# Designing a minibinder against the methyltransferase RsmD

The target is the 16S rRNA (guanine(966)-N(2))-methyltransferase RsmD from Alphaproteobacteria.

Target sequence: MRIISGKFRGRHLDTPQDKHTRPTSNRVRESIFNVLEHGLSIKWEGLHVLDLYAGTGALGIEALSRGSAFCLFIDHHPQAIDIIKKNAALFSHVALWKEEATHLKPNPYSPFDVVFLDPPYRKNLVPLTLKNLISSRYLKKGSYIIIETSSQEKMDIVNSFEILKEKKYGNTNVIFSQYMGIF

Starting binder: NEEELKELIKRVEQHMEEYLEFRYKGGDKESYEKIKKLFEEDLELAKKLNNEELVDSLQFLIKKAEKQIKKQ

Predicted structure:
């Protein structure tokens, strides 16, 4: 696994030895960022990124390498925290929390522009996490939320989010969505 | 007054839900033009009430409907 583009392109990223944790492939990650940059016209400069269930941190690190201003990595596994710490070591504008994404404290930062959301399959954690992000003020009107799910799992994202695009990569489904705001 | 604002917010929420329904179940150019007009009517009421946050939200929603109209 490697950084694909930007400031530290080509740098190796450590992966967990745990067989239950599978990192997003370089090819899938490249396709995700092509959609973000070319499909959604995202320019990374000045943007705040949130990487939930971050694992290796590859998605958040790729955004940092491409010029994002800040990334918060959140994972509850101590082993993931150690890996993210190593993989993100060259970036100074990062924060790393060992927390449950469904029970985050009120956001001490500005709301995030781009959120990567890759929870464990089977539990349908997406709605619970999104509800917490809204109530704890992690999102603003126009925030992009990129959700990785099993292609076998049907996702109902109804309230306050618009699905912009869906792409399938084998057994992985990636939903590109946008938060519409609260009235 | 507060009751007028509360009623307008409820109407905007209903119109946003209708927009999202077109996105999920399919909509045509006529559907998006209709919902855009509804957002524009809501925007004029929000301006009369001097609610800057609601004005900004409705401008955001109008731009989304316009993008869908162009995609046809």
């Amino acid at each position: 696994m490697r950084i694909i583009s930007g400031k530290f392109r080509g740098r190796h990223l450590d992966t967990p030895q745990d067989k239950h944790t599978r990192p997003t492939s370089n090819r899938v990650r490249e396709s995700i960022f092509n959609v973000l940059e070319h499909g959604l016209s995202i320019k990374w400069e000045g943007l705040h990124v949130l990487d939930l269930y971050a694992g290796t941190g590859a998605l958040g690190i790729e955004a940092l390498s491409r010029g994002s201003a800040f990334c918060l990595f959140i994972d509850h596994h101590p082993q993931a925290i150690d890996i993210i710490k190593k993989n993100a070591a060259l970036f100074s504008h990062v924060a790393l929390w060992k927390e449950e994404a469904t029970h985050l404290k009120p956001n001490p930062y500005s709301p995030f522009d781009v959120v990567f959301l890759d929870p464990p399959y089977r539990k349908n954690l997406v709605p619970l996490t999104l509800k917490n992000l809204i109530s704890s003020r992690y999102l603003k009107k126009g925030s992009y939320i990129i959700i990785e799910t099993s292609s076998q799992e049907k996702m109902d994202i109804v309230n306050s989010f618009e699905i912009l695009k869906e792409k399938k990569y084998g057994n992985t489904n990636v939903i590109f969505s946008q938060y519409m705001g609260i009235f | 007054n507060e009751e007028e604002l509360k009623e307008l917010i409820k109407r905007v929420e209903q119109h946003m839900e209708e927009y999202l329904e077109f996105r999920y179940k399919g909509g045509d150019k006529e559907s998006y033009e209709k919902i855009k007009k509804l957002f524009e009517e809501d925007l004029e009421l929000a301006k009369k009430l001097n609610n800057e946050e609601l004005v900004d939200s409705l401008q955001f929603l109008i731009k989304k409907a316009e993008k869908q109209i162009k995609k046809q």

All structures here are computer models, and every effect on binding is predicted from them rather than measured.

## Contacts of the first and third helices

The first variant, p.Arg23Ile/p.Phe60Ala, is predicted to impair binding severely relative to the starting design. In helix 1, Arg23 forms a salt bridge with target Glu162 and a hydrogen bond to the Ile163 backbone. In helix 3, Phe60 lies against target Lys141, Gly142 and Met180. The variant cannot be placed reliably, plausibly because it loses both a charge pair and a broad aromatic surface.

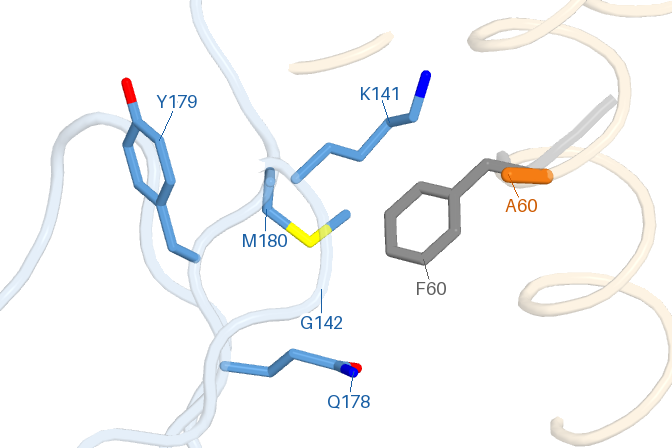
The p.Phe60Ala edit, overlaid on the earlier pose near target Lys141, Gly142 and Met180, with the old side chain gray, the new one orange and target residues blue. These views use one predicted model apiece and draw its polar contacts as dashes; the discussion ignores those that don't recur across predictions.

With p.Met16Val/p.Asp56Lys, predicted affinity falls. The original Met16 touches target Phe183, and Asp56 pairs with target Lys141. The new binding mode is uncertain, but valine may lack the reach of methionine, and lysine would face a like charge.

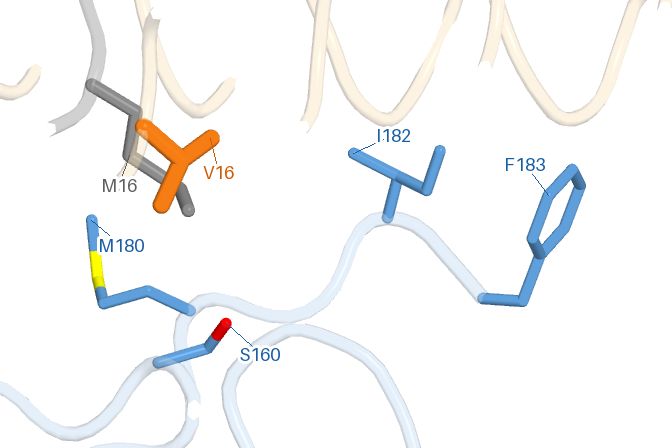
The p.Met16Val edit near target Met180 and Phe183.

The p.Ile9Lys/p.Ser57Gln variant is predicted to stabilize the complex and becomes the best design so far. Lys9 preserves isoleucine's contact with target Phe183. Ser57 hydrogen-bonds to target Lys141, whereas the longer Gln57 rests against Lys141 and Phe183 and bonds to the Met180 backbone. That reach may offset the accompanying loss of the binder's Asp56 salt bridge.

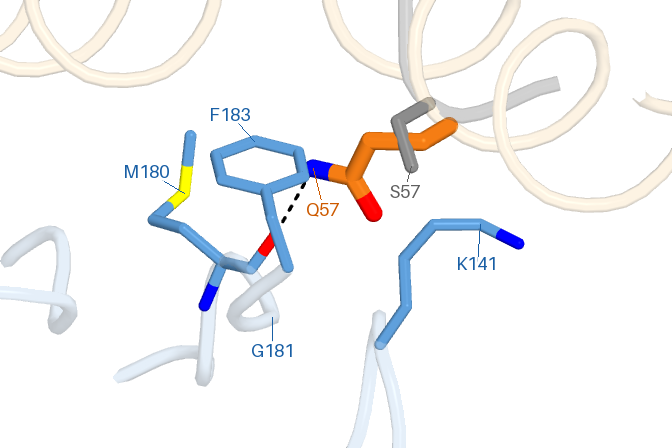
The p.Ser57Gln edit among target Lys141, Met180 and Phe183.

Next, p.Tyr19Asn/p.Arg23Asn is expected to be a much weaker binder. Both original side chains engage target Glu162, Tyr19 through a hydrogen bond and Arg23 through a salt bridge. No dependable arrangement emerges for the variant, and the short, neutral asparagines probably cannot replace either interaction.

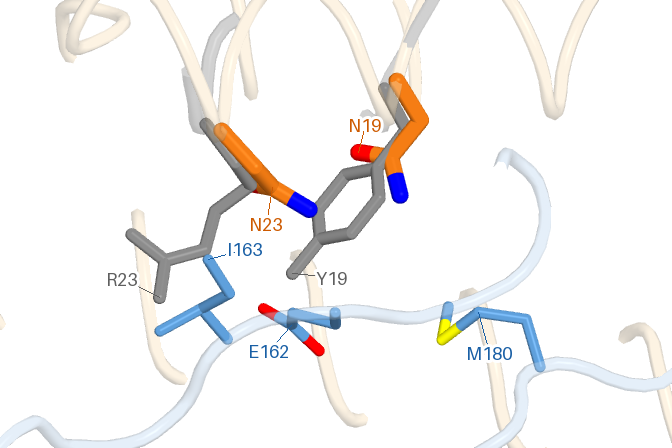
The p.Tyr19Asn/p.Arg23Asn edits, overlaid on the earlier pose beside target Glu162 and Ile163.

## Around target Phe183 and Met180

The pair p.Glu13Tyr/p.Asp56Ala is predicted to be damaging. Tyr13 retains glutamate's contact with target Phe183 and adds a hydrogen bond to Asn159, while position 56 only grazes target Lys141 before and after. These contacts do not explain the decline.

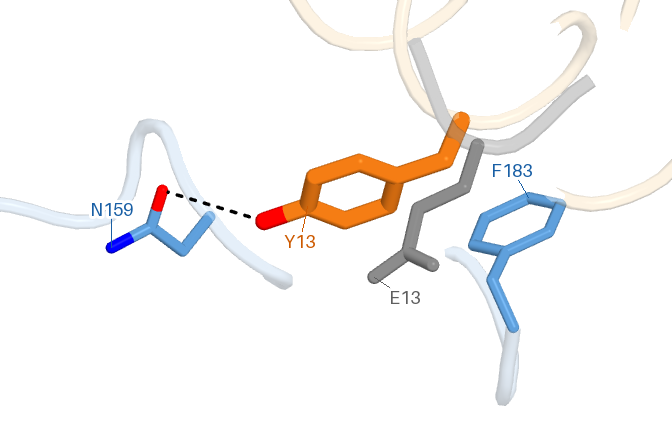
The p.Glu13Tyr edit beside target Asn159 and Phe183.

Predicted affinity rises with p.Val12Ala/p.Leu45Glu, and both edits are carried forward. Ala12 still meets target Phe183, and position 45, in helix 2, makes no lasting target contact as either residue. Elsewhere, binder Asp56 regains its salt bridge to Lys141 and Leu61 reaches Phe183. The smaller alanine may let the helices settle differently, although its effect is not isolated.

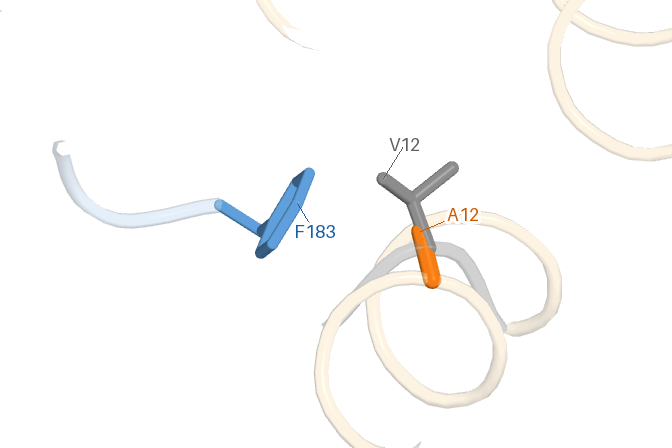
The p.Val12Ala edit next to target Phe183.

The p.Glu13Leu/p.Tyr19Phe variant is predicted to destabilize the complex. Leu13 stays against target Phe183, and binder Met16 gains contact with Ser160. Phe19 still touches target Met180 but, lacking a hydroxyl, gives up tyrosine's hydrogen bond to Glu162, a likely contributor to the loss.

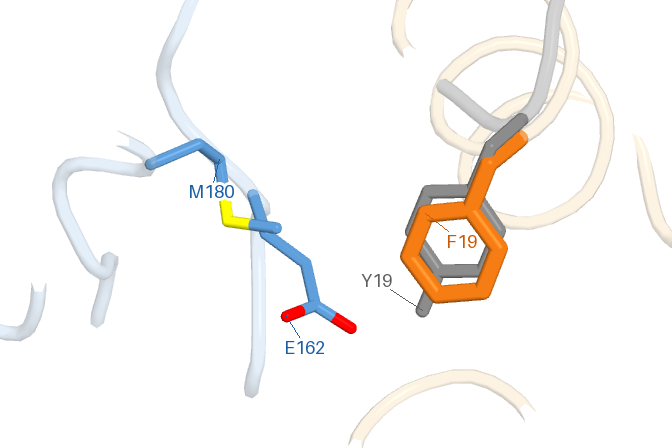
The p.Tyr19Phe edit beside target Glu162 and Met180.

For p.Met16Glu/p.Phe60Pro, predicted affinity drops steeply. Met16 and Phe60 both adjoin target Met180, with Met16 also touching Phe183. The variant's position on the target is unresolved. Glutamate would bring charge into a nonpolar patch, while proline removes the aromatic ring and may distort helix 3.

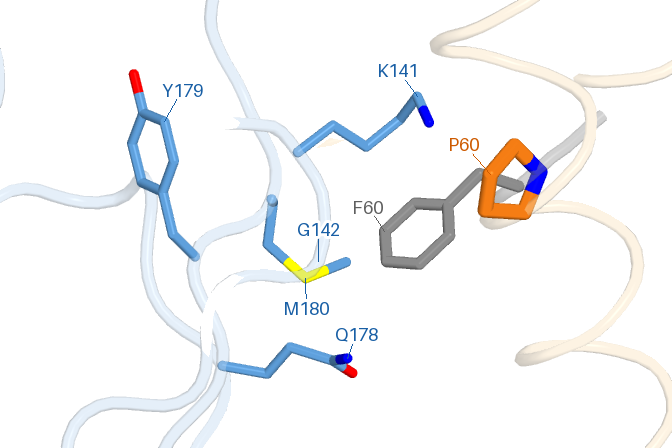
The p.Phe60Pro edit, overlaid on the earlier pose near target Lys141, Gly142 and Met180.

Combining p.Glu13Ile/p.Asp56Tyr is also predicted to be highly damaging. Ile13 maintains contact with target Phe183, but Tyr56 merely leans on target Lys141 where aspartate forms a salt bridge. Binder Tyr24 gains a hydrogen bond to the Ile163 backbone. The lost charge pair is at most a partial explanation, since an earlier variant is predicted to improve without it.

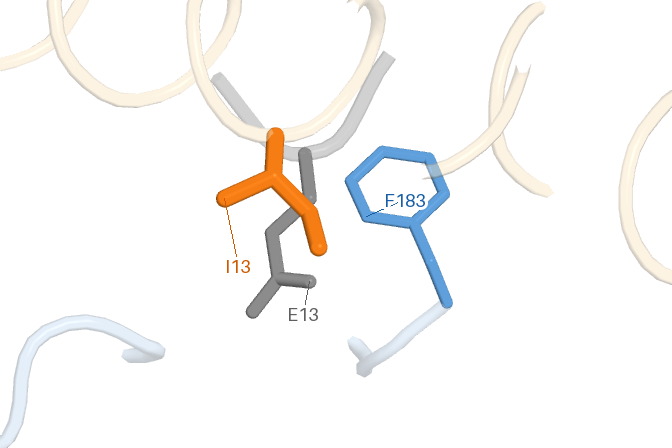
The p.Glu13Ile edit next to target Phe183.

A weaker binder is expected from p.Glu13Gln/p.Met16Ile. Gln13 only brushes target Phe183 and its neighbours, and Ile16 keeps Phe183 but loses methionine's contact with Met180. Binder Leu20 and Leu58 make new contacts, evidently without compensating. As with valine, a shorter, branched side chain may fit position 16 poorly.

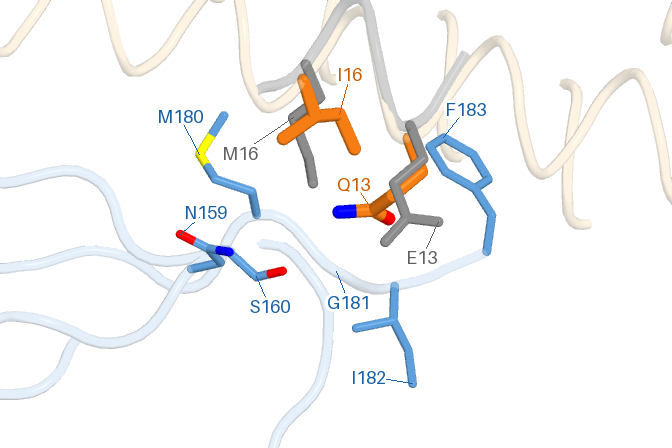
The p.Glu13Gln/p.Met16Ile edits near target Ser160, Met180 and Phe183.

By contrast, p.Glu13Gln/p.Tyr24Arg is predicted to improve binding and becomes the best design so far. With Met16 present, Gln13 lies against target Phe183 and hydrogen-bonds to its backbone. Arg24 trades tyrosine's contact with target Ile163 for glancing ones along residues 157 to 161. Binder Leu20 gains Ser160 and Leu58 gains Phe183, while Tyr19 loses Met180. The new hydrogen bond may help, but the same glutamine fails to form it in the preceding variant, so context appears to matter.

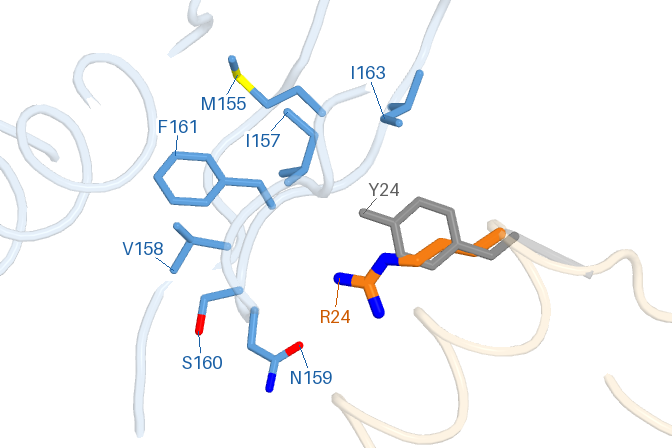
The p.Tyr24Arg edit alongside target Ile157 to Phe161 and Ile163.

## Around target Lys141 and Glu162

The p.Leu58Ile/p.Phe60Leu variant is predicted to destabilize the complex greatly. Ile58 touches target Phe183 as leucine does. Leu60, however, sustains none of phenylalanine's contacts with target Lys141, Gly142 and Met180, and binder Gln57 loses its backbone hydrogen bond. Hydrophobicity alone seems insufficient at position 60.

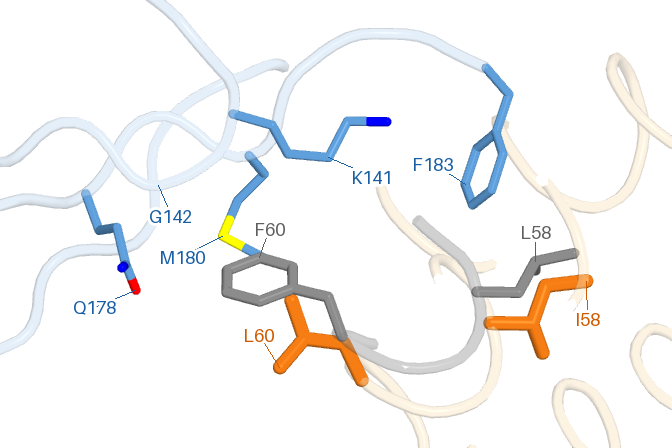
The p.Leu58Ile/p.Phe60Leu edits near target Lys141, Gly142, Met180 and Phe183.

Predicted affinity falls sharply with p.Gln13Glu/p.Gln57Phe. Both positions remain against the target but lose their hydrogen bonds, to the backbones of Phe183 and Met180 respectively. Binder Tyr19 recovers Met180, yet Met16, Leu58 and Leu61 all lose Phe183. The bulky Phe57 may disturb the pocket around that target ring.

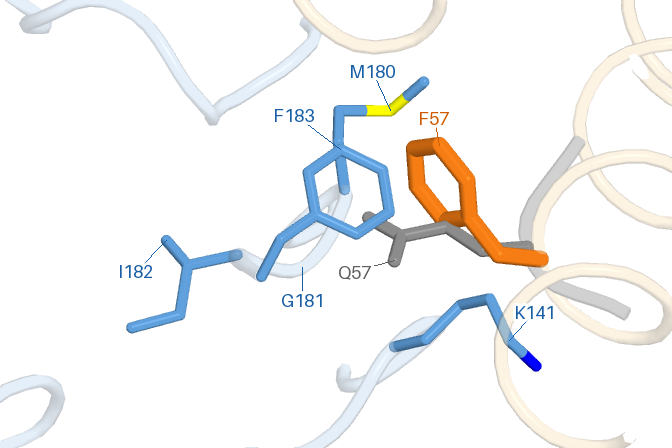
The p.Gln57Phe edit among target Lys141, Met180 and Phe183.

The p.Leu58Ile/p.Leu61Asp variant is predicted to be advantageous, and both edits are kept. Ile58 again holds target Phe183, while Asp61 exchanges leucine's contact with that ring for a salt bridge to target Lys141. Binder Tyr19 regains Met180, and Gln57 loses its backbone bond. The new charge pair plausibly drives the gain, and the result points to Leu60 as the likelier liability in the earlier Ile58 variant.

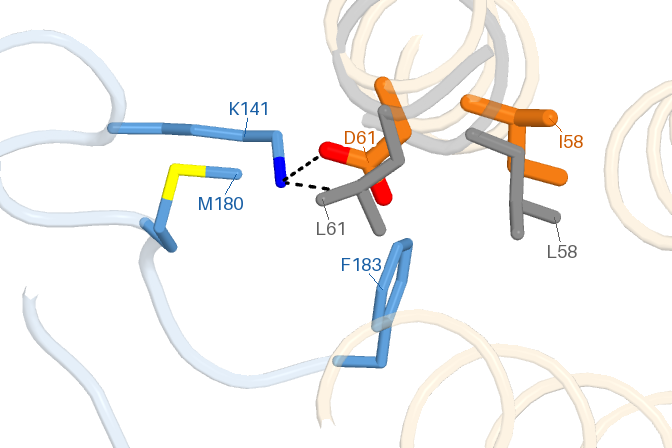
The p.Leu58Ile/p.Leu61Asp edits near target Lys141 and Phe183.

Introducing p.Arg23His/p.Gln68Arg is predicted to impair binding. His23 keeps the hydrogen bond to the target's Ile163 backbone but loses the Glu162 salt bridge. Arg68, in helix 3, forms its own bridge to Glu162, which glutamine scarcely reaches, while binder Lys64 loses its close packing there. Relocating the positive charge apparently does not reproduce the original arrangement.

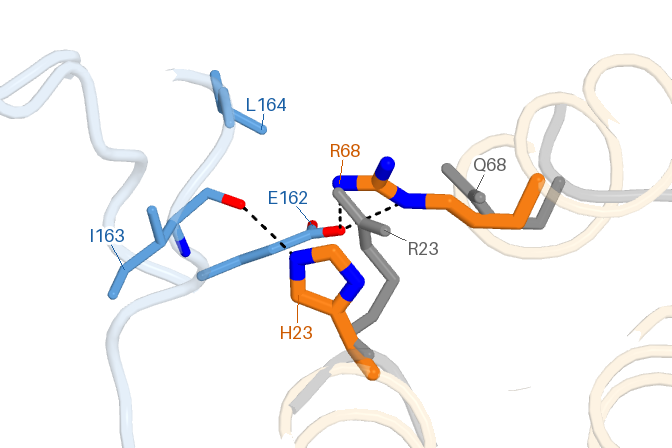
The p.Arg23His/p.Gln68Arg edits around target Glu162 and Ile163.

With p.Arg24Glu/p.Phe60Tyr, a far weaker binder is expected. Arg24 only skims target residues 158 to 161, whereas Phe60 sits against target Lys141, Gly142 and Met180. Modelling yields no trustworthy placement. The added hydroxyl may crowd that site, or Glu24 may be repelled by target Glu162.

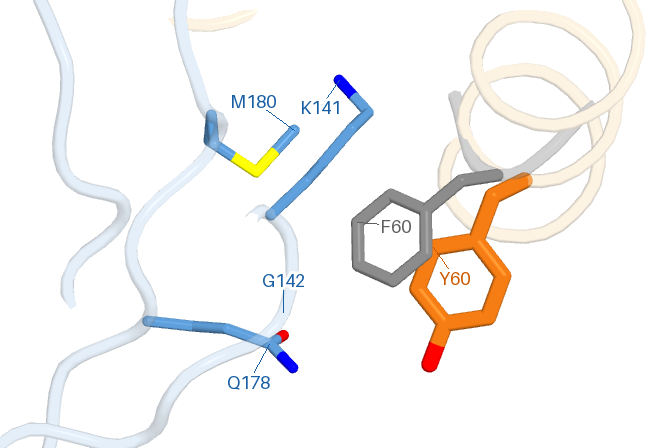
The p.Phe60Tyr edit, overlaid on the earlier pose near target Lys141, Gly142 and Met180.

## The resulting interface

The best design overall carries p.Ile9Lys/p.Val12Ala/p.Glu13Gln/p.Tyr24Arg/p.Leu45Glu/p.Ser57Gln/p.Leu58Ile/p.Leu61Asp. It is predicted to bind far better than the start, with a confidently modelled interface.

Final binder: NEEELKELKKRAQQHMEEYLEFRRKGGDKESYEKIKKLFEEDLEEAKKLNNEELVDQIQFDIKKAEKQIKKQ

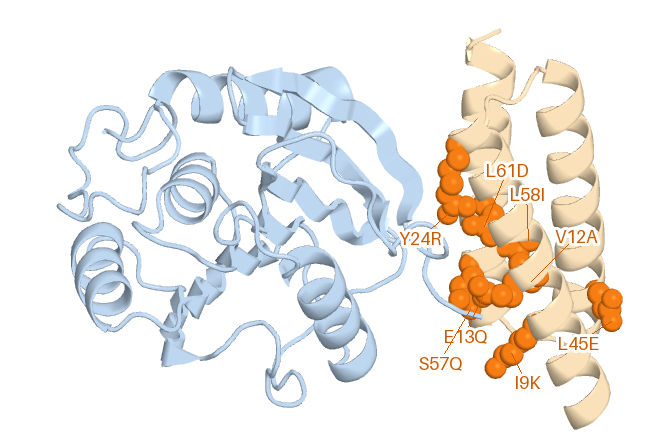
The final complex, with the target pale blue, the binder pale orange and side chains that differ from the start as orange spheres.

The predictions favor a binder that surrounds target Phe183 with largely nonpolar surfaces, supplied by Lys9, Ala12, Gln13, Met16, Leu54, Gln57 and Ile58. They favor a small residue at position 12, a long, flexible methionine at 16, and glutamine at 13 and 57, with Gln13 bonding to the target backbone. Beside target Gly142 and Met180 they favor phenylalanine at 60, as every variant replacing it is predicted to be much weaker.

Around this core, the models favor complementary polar groups. Target Glu162 is served by the binder's Tyr19 hydroxyl and the positive charges of Arg23 and Lys64, which also bond to target Ile163 and Gln178 respectively. Target Lys141 is best matched by an acidic residue at 61, with Asp56 retained.

The predictions argue against shortening Arg23, removing the Tyr19 hydroxyl, placing branched or charged residues at 16, or putting bulky hydrophobic ones at 13, 56 or 57. Because every variant changes two positions, these preferences remain inferences from paired edits.